# Designing a nanobody against a TIGR03792 family protein

The target is a TIGR03792 family protein from Rhodobacterales, or possibly one domain of it.

Target sequence: MVIEHLTVRVPLSLQAAYLANDAAIWTATLAAQPGFISKETWRDAATPEMLHLIIRWASRDQWKAVPRATLEATESAFAAALGQSIPIQSCTDLDVLTPVA

Starting nanobody, numbered sequentially along the chain: QVQLVETGGGLVQAGGSLRLSCVASGGVDSILDIGWFRQAPGKERDFVAGILLIVDKTYYQDSVKGRFTISRDNAKNTVYLQMNSLKPEDTAVYYCKAVRPPDDDPDETEDVWGRGTLVTVSS

All structures and changes in binding described here are computational predictions, not laboratory measurements.

## The binder's Y59 and E108

The first mutant, Y59F in the binder's CDR2, is predicted to bind much more weakly than the starting design. Phenylalanine lies against target I25, A77 and A81 just as tyrosine does, although binder L52 loses contact with target T74. Only a hydroxyl has been removed, and the contacts do not explain so large an effect. The starting design remains the baseline.

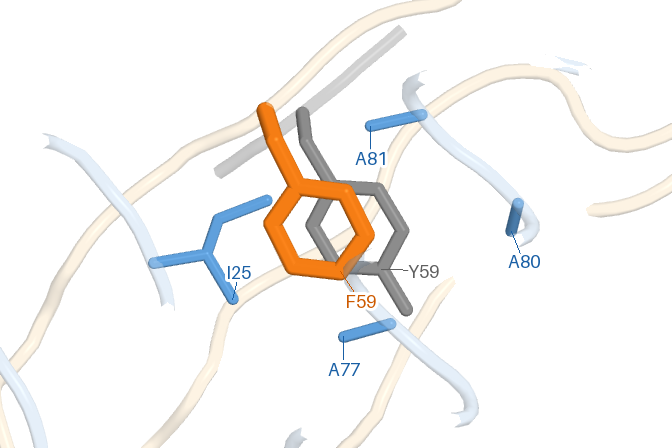
Y59F beside target I25, A77, A80 and A81, with the old side chain in gray, the new one in orange and target residues in blue. Throughout, dashed lines are the polar contacts of just the one model drawn; a bond that most other predictions lack is treated as absent in the text.

With E108N in CDR3, the nanobody is predicted to bind more tightly. The original glutamate sits close to target E72, whereas the neutral asparagine only grazes A69 and E72, so relief of charge repulsion is the likely cause. Binder V55 also gains contact with target T29, and binder Y59 with target A80. In CDR3, P106 gains a backbone hydrogen bond to target R68, while T109 loses its backbone hydrogen bond to E72. This mutant becomes the baseline.

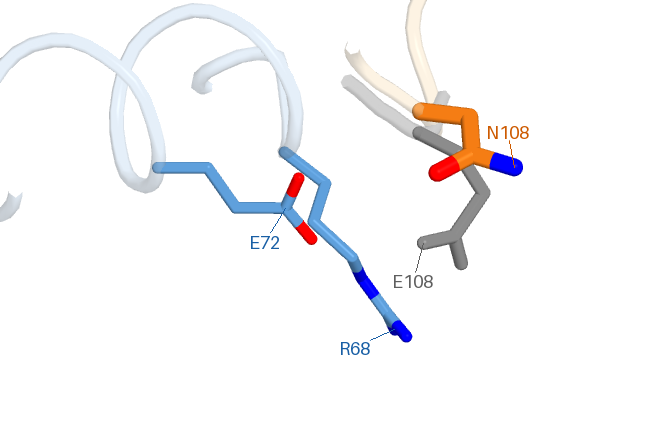
E108N with target R68 and E72.

Y59M is predicted to weaken binding sharply. The baseline tyrosine covers target I25, A77, A80 and A81, but with methionine the nanobody has no reliable modelled position on the target. A flexible chain may be a poor substitute for a broad ring over such small side chains.

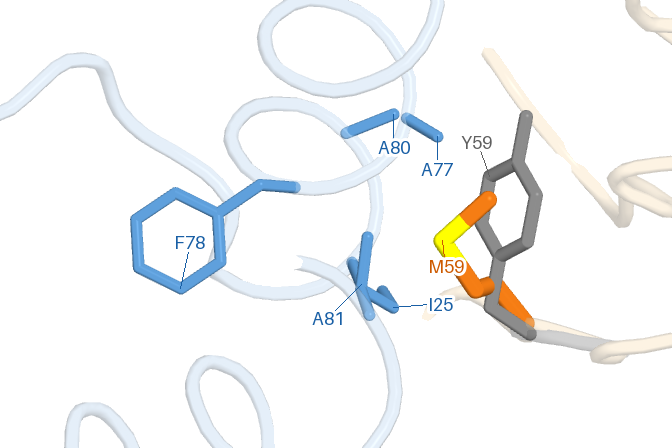
Y59M, laid onto the baseline pose, with target I25, A77, F78, A80 and A81.

## CDR1 and CDR2 against the target's alanines

In CDR1, L32Y gives a mutant predicted to bind far more weakly. Leucine rests against target A69 and A73, and no dependable complex emerges once tyrosine replaces it. Alanines leave a helix surface shallow and closely approachable, so there may be little room for a longer, rigid side chain.

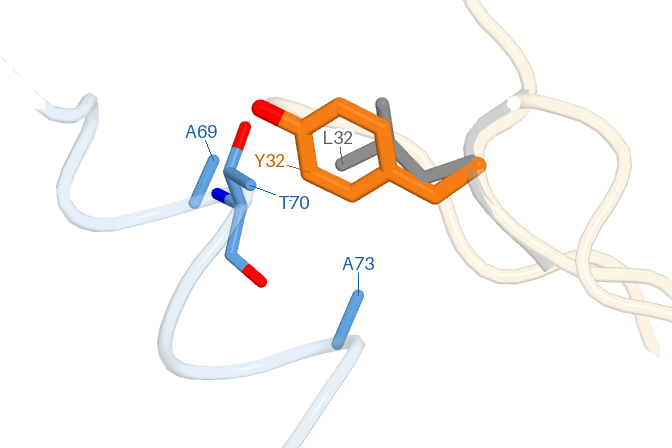
L32Y, superimposed on the baseline pose, with target A69, T70 and A73.

L32Q is also predicted to bind much more weakly, and its placement is uncertain. Glutamine is nearer to leucine in size, but its amide would find no hydrogen-bonding partner in the methyl groups of target A69 and A73. Together, the two changes suggest that this position needs both a moderate size and a nonpolar surface.

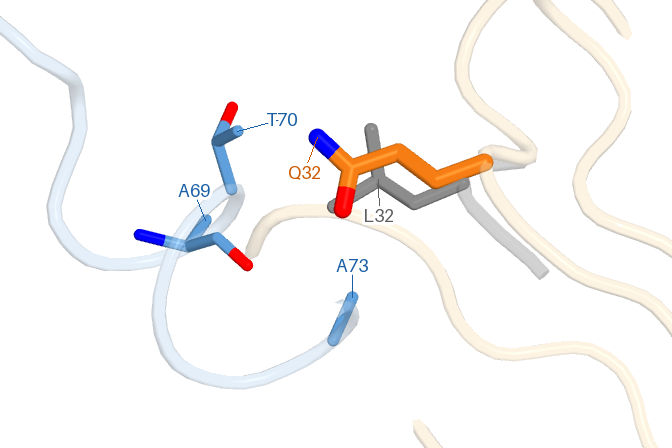
L32Q, laid onto the baseline pose, with target A69, T70 and A73.

Back in CDR2, predicted binding is far weaker with Y59I. Isoleucine is hydrophobic, but it is short and branches next to the backbone, so it probably cannot span the patch from target I25 to A81 as tyrosine does. The mutant settles into no convincing arrangement.

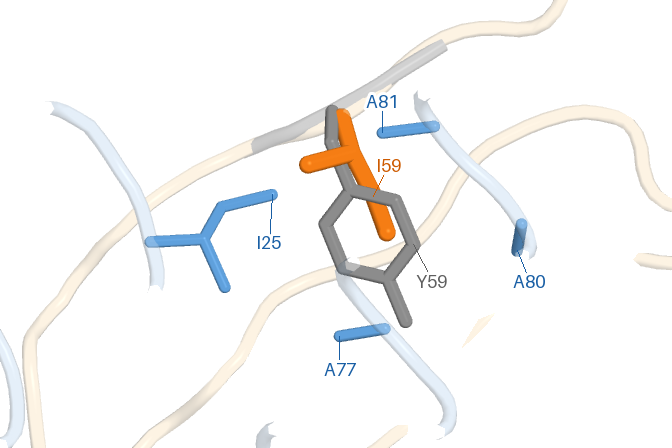
Y59I, superimposed on the baseline pose, with target I25, A77, A80 and A81.

Y59N likewise is predicted to bind much more weakly, with no trustworthy model of the complex. Asparagine offers a polar group, as tyrosine does, but lacks the ring that covers target I25, A77, A80 and A81. Polarity alone appears insufficient, and the baseline still carries only E108N.

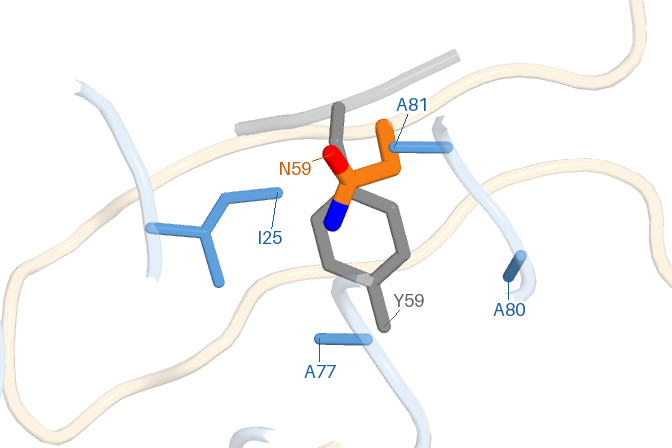
Y59N with target I25, A77, A80 and A81.

## CDR3 beside target R68, A69 and E72

The CDR3 change T109D is predicted to make binding much weaker. Threonine touches target A69 and forms a hydrogen bond with E72; with aspartate, the nanobody cannot be placed with confidence. The likely explanation is that a hydroxyl able to donate a hydrogen bond has been replaced by a carboxylate that repels E72. This reading agrees with the benefit of removing the charge at binder position 108.

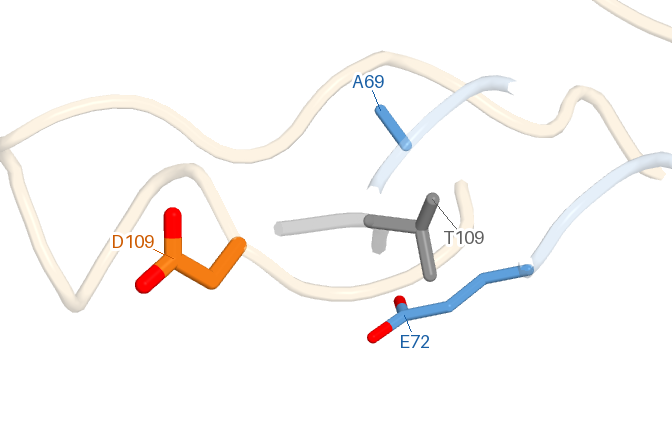
T109D, laid onto the baseline pose, with target A69 and E72.

A mutant carrying P106G, in the same loop, is predicted to bind more weakly. The proline's backbone forms hydrogen bonds with the backbone of target R68 and A69, whereas glycine keeps no lasting contact. Binder T109 regains its backbone hydrogen bond to E72, but binder L52 and Y59 lose contact with target A77 and A80, respectively. Glycine has the same carbonyl oxygen as proline, so the proline ring probably helps by holding the loop in a suitable shape. Neither change is kept.

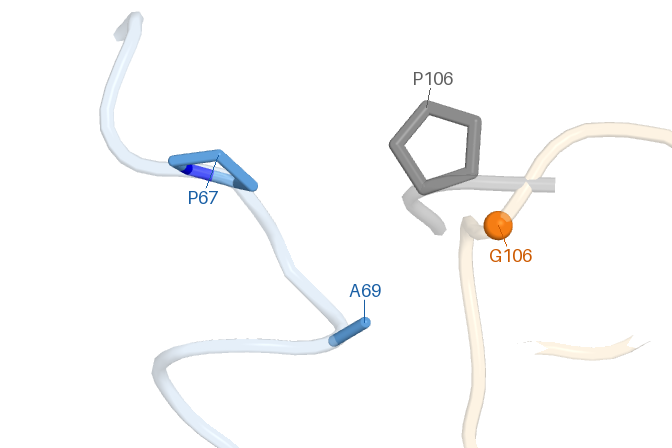
P106G with target P67 and A69.

## Aliphatic side chains in CDR2 and CDR3

I54E, in CDR2, is predicted to bind far more weakly than the baseline. Isoleucine sits against target T70, while glutamate only brushes T70 and Q33. The disturbance spreads along the loop: binder L52 loses target T74, and binder V55 loses A28 and T29. A charged group is costly to remove from water and may push this hydrophobic stretch away from the target.

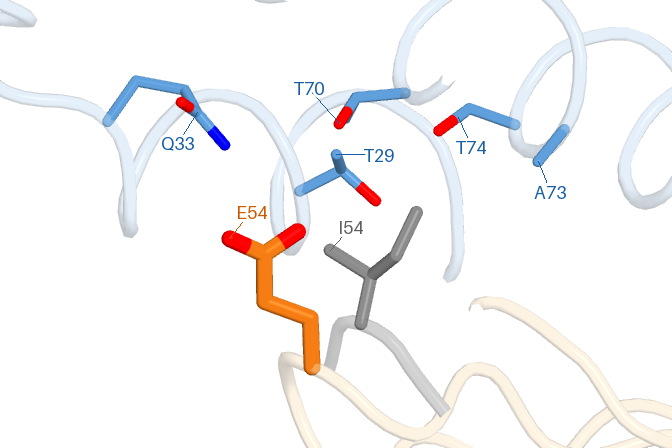
I54E with target T29, Q33, T70, A73 and T74.

V99I, in CDR3, is predicted to bind more tightly. Valine makes only light contact with target A73; isoleucine, longer by one carbon, keeps that contact and just reaches S76. Binder T109 now also lies against target E72, although binder V55 loses T29. The extra carbon may fill a small gap while preserving the branched shape. V99I joins E108N in the baseline.

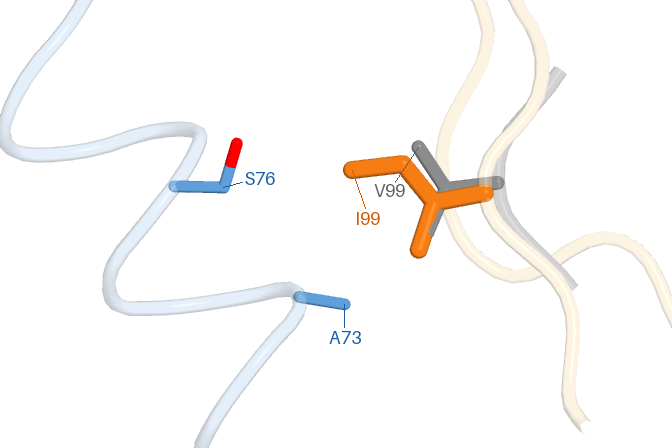
V99I with target A73 and S76.

Much weaker binding is predicted for L52M in CDR2. The baseline leucine nestles against target A73, T74 and A77, whereas the methionine mutant yields no reliable complex. The two residues are similar in volume and both are nonpolar, which suggests that leucine's compact, forked shape is what suits this site.

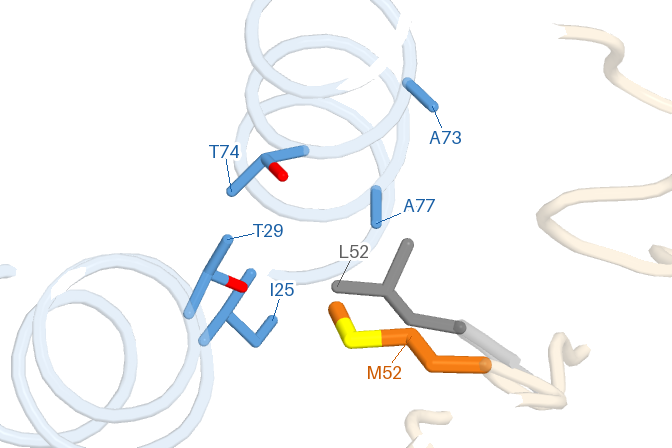
L52M, superimposed on the baseline pose, with target I25, T29, A73, T74 and A77.

The nearby change V55I gives a nanobody predicted to bind more tightly. In the current baseline, valine rests on target A28 alone. Isoleucine keeps A28 and extends to I25 and T29, residues one helical turn apart, which probably buries more nonpolar surface without crowding the loop. The baseline now carries E108N, V99I and V55I.

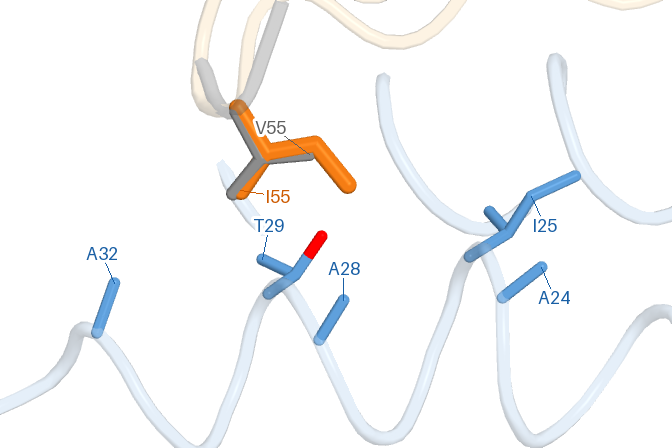
V55I with target A24, I25, A28, T29 and A32.

## CDR1 and CDR2 along the helix faces

D33M, in CDR1, is predicted to bind much more weakly. Aspartate makes only glancing contact with target A73 and A77, and methionine instead grazes S76. Binder P106 also loses its backbone hydrogen bonds to target R68 and A69. Because that loss occurs in another loop, D33 may help to organize the binding surface despite its slight direct contact.

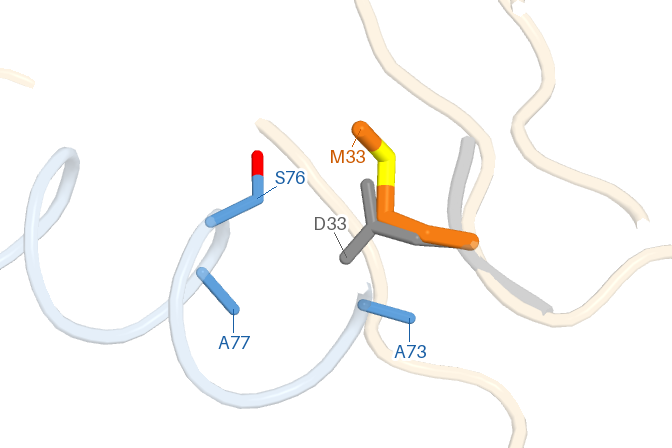
D33M with target A73, S76 and A77.

When Y59F is made in this newer baseline, the mutant is predicted to bind more weakly, though the penalty is smaller than in the starting design. Both rings lie against target A77, A80 and A81. The hydroxyl appears to matter in both backgrounds, but no hydrogen bond to the target accounts for it.

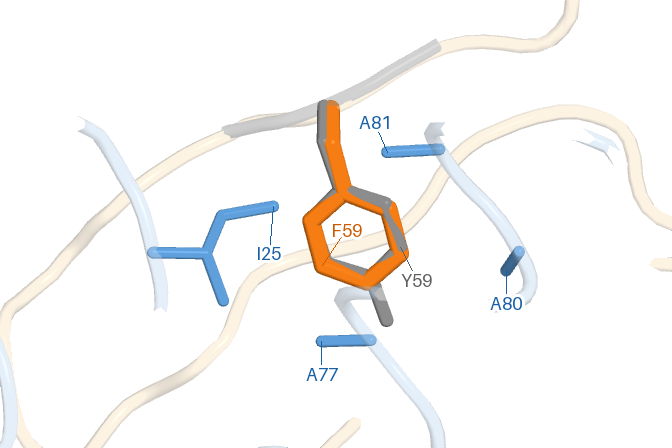
Y59F with target I25, A77, A80 and A81.

Y59L, too, is predicted to bind more weakly. Leucine keeps target A77 and gains I25, and binder D33 moves closer to target A73, but the contacts with A80 and A81 disappear. Lost coverage of the helix may contribute, although phenylalanine shows that coverage alone is not enough. Tyrosine stays.

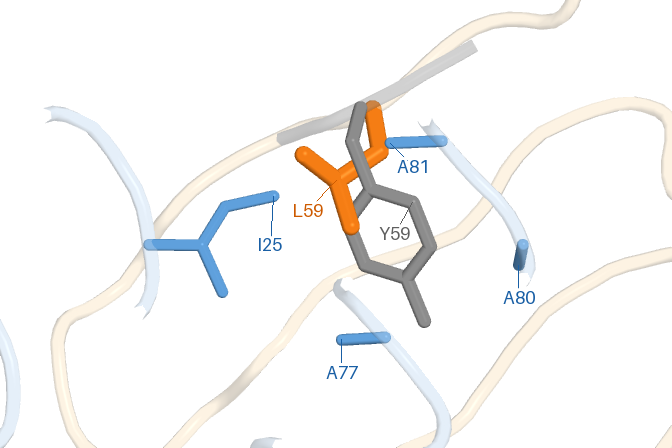
Y59L with target I25, A77, A80 and A81.

With K57V in CDR2, predicted binding is essentially unchanged. Lysine skims target A24 and I25, valine skims only A24, and binder Y59 picks up contact with I25. The position seems to be peripheral, with little depending on its length or positive charge. The baseline retains lysine.

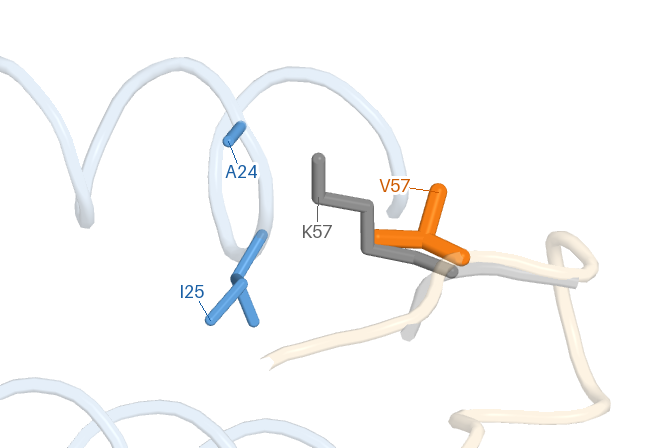
K57V with target A24 and I25.

The mutant D33G is predicted to bind far more weakly. The light contacts of aspartate with target A73 and A77 vanish, and the nanobody adopts a different orientation on the target. Since both enlarging and removing this side chain are costly, aspartate may have a structural role that its contacts with the target do not reveal.

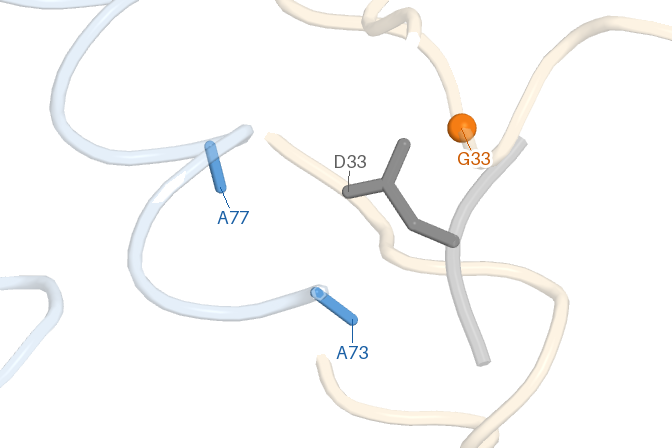
D33G with target A73 and A77.

For L52Y, the prediction is much weaker binding. Tyrosine keeps leucine's contacts with target A73, T74 and A77, adds I25, and forms hydrogen bonds with T29 and T74. These contacts do not explain the loss. As with methionine, a longer side chain may fit poorly where leucine fits well, so a richer set of contacts is no guarantee of improvement. The baseline is unchanged.

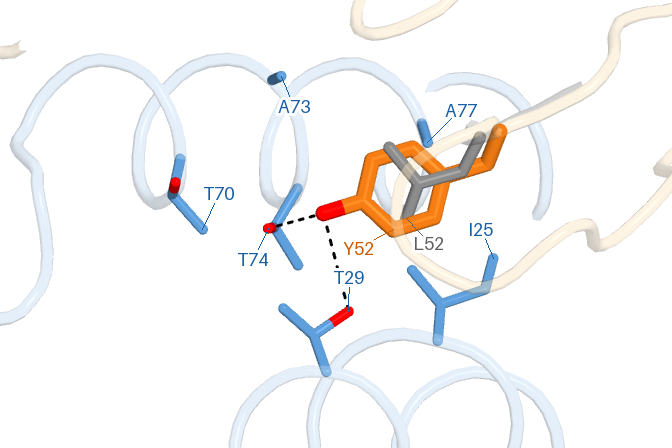
L52Y with target I25, T29, T70, A73, T74 and A77.

## The resulting complex

The best design combines V55I, V99I and E108N. It is predicted to bind much more tightly than the starting nanobody, and its interface is modelled with confidence.

Final sequence: QVQLVETGGGLVQAGGSLRLSCVASGGVDSILDIGWFRQAPGKERDFVAGILLIIDKTYYQDSVKGRFTISRDNAKNTVYLQMNSLKPEDTAVYYCKAIRPPDDDPDNTEDVWGRGTLVTVSS

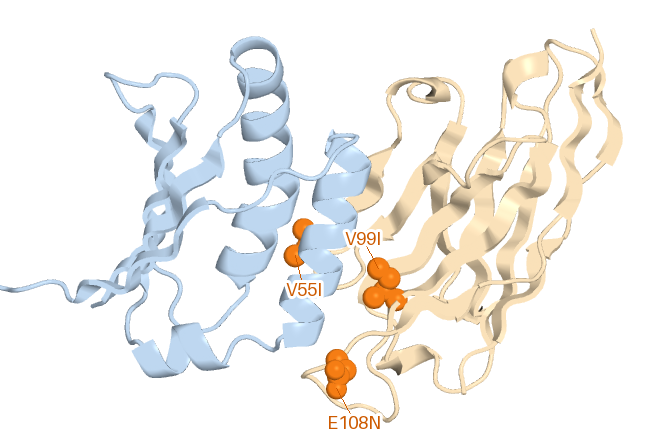
The final complex, with the target in pale blue, the binder in pale orange and the side chains that differ from the start as orange spheres.

## What this target wants from a binder

The site is a largely helical surface rich in alanine and threonine, and the predictions favor closely fitting, mostly nonpolar side chains against it. Binder L32 covers target A69 and A73, L52 covers A73, T74 and A77, and I54 meets T70. Binder Y59 spans target A77, A80 and A81, and tyrosine outperforms every replacement tried there. Framework residue F47 also contacts target A80, but its importance is untested.

Small extensions are favored where there appears to be room. Isoleucine is preferred to valine at binder position 55, facing target I25, A28 and T29, and at position 99, near target A73 and S76.

Beside target E72, the predictions favor neutral polar residues: asparagine at binder position 108 and a hydrogen-bonding threonine at 109. They also favor keeping binder P106, whose backbone bonds to target R68 and A69, and binder D33, despite its light contact. Position 57 accepts either lysine or valine.

The changes to avoid, according to the predictions, are negative charge near target E72, polar or charged replacements for binder L32 and I54, longer side chains at binder positions 32 and 52, and glycine at 33 or 106.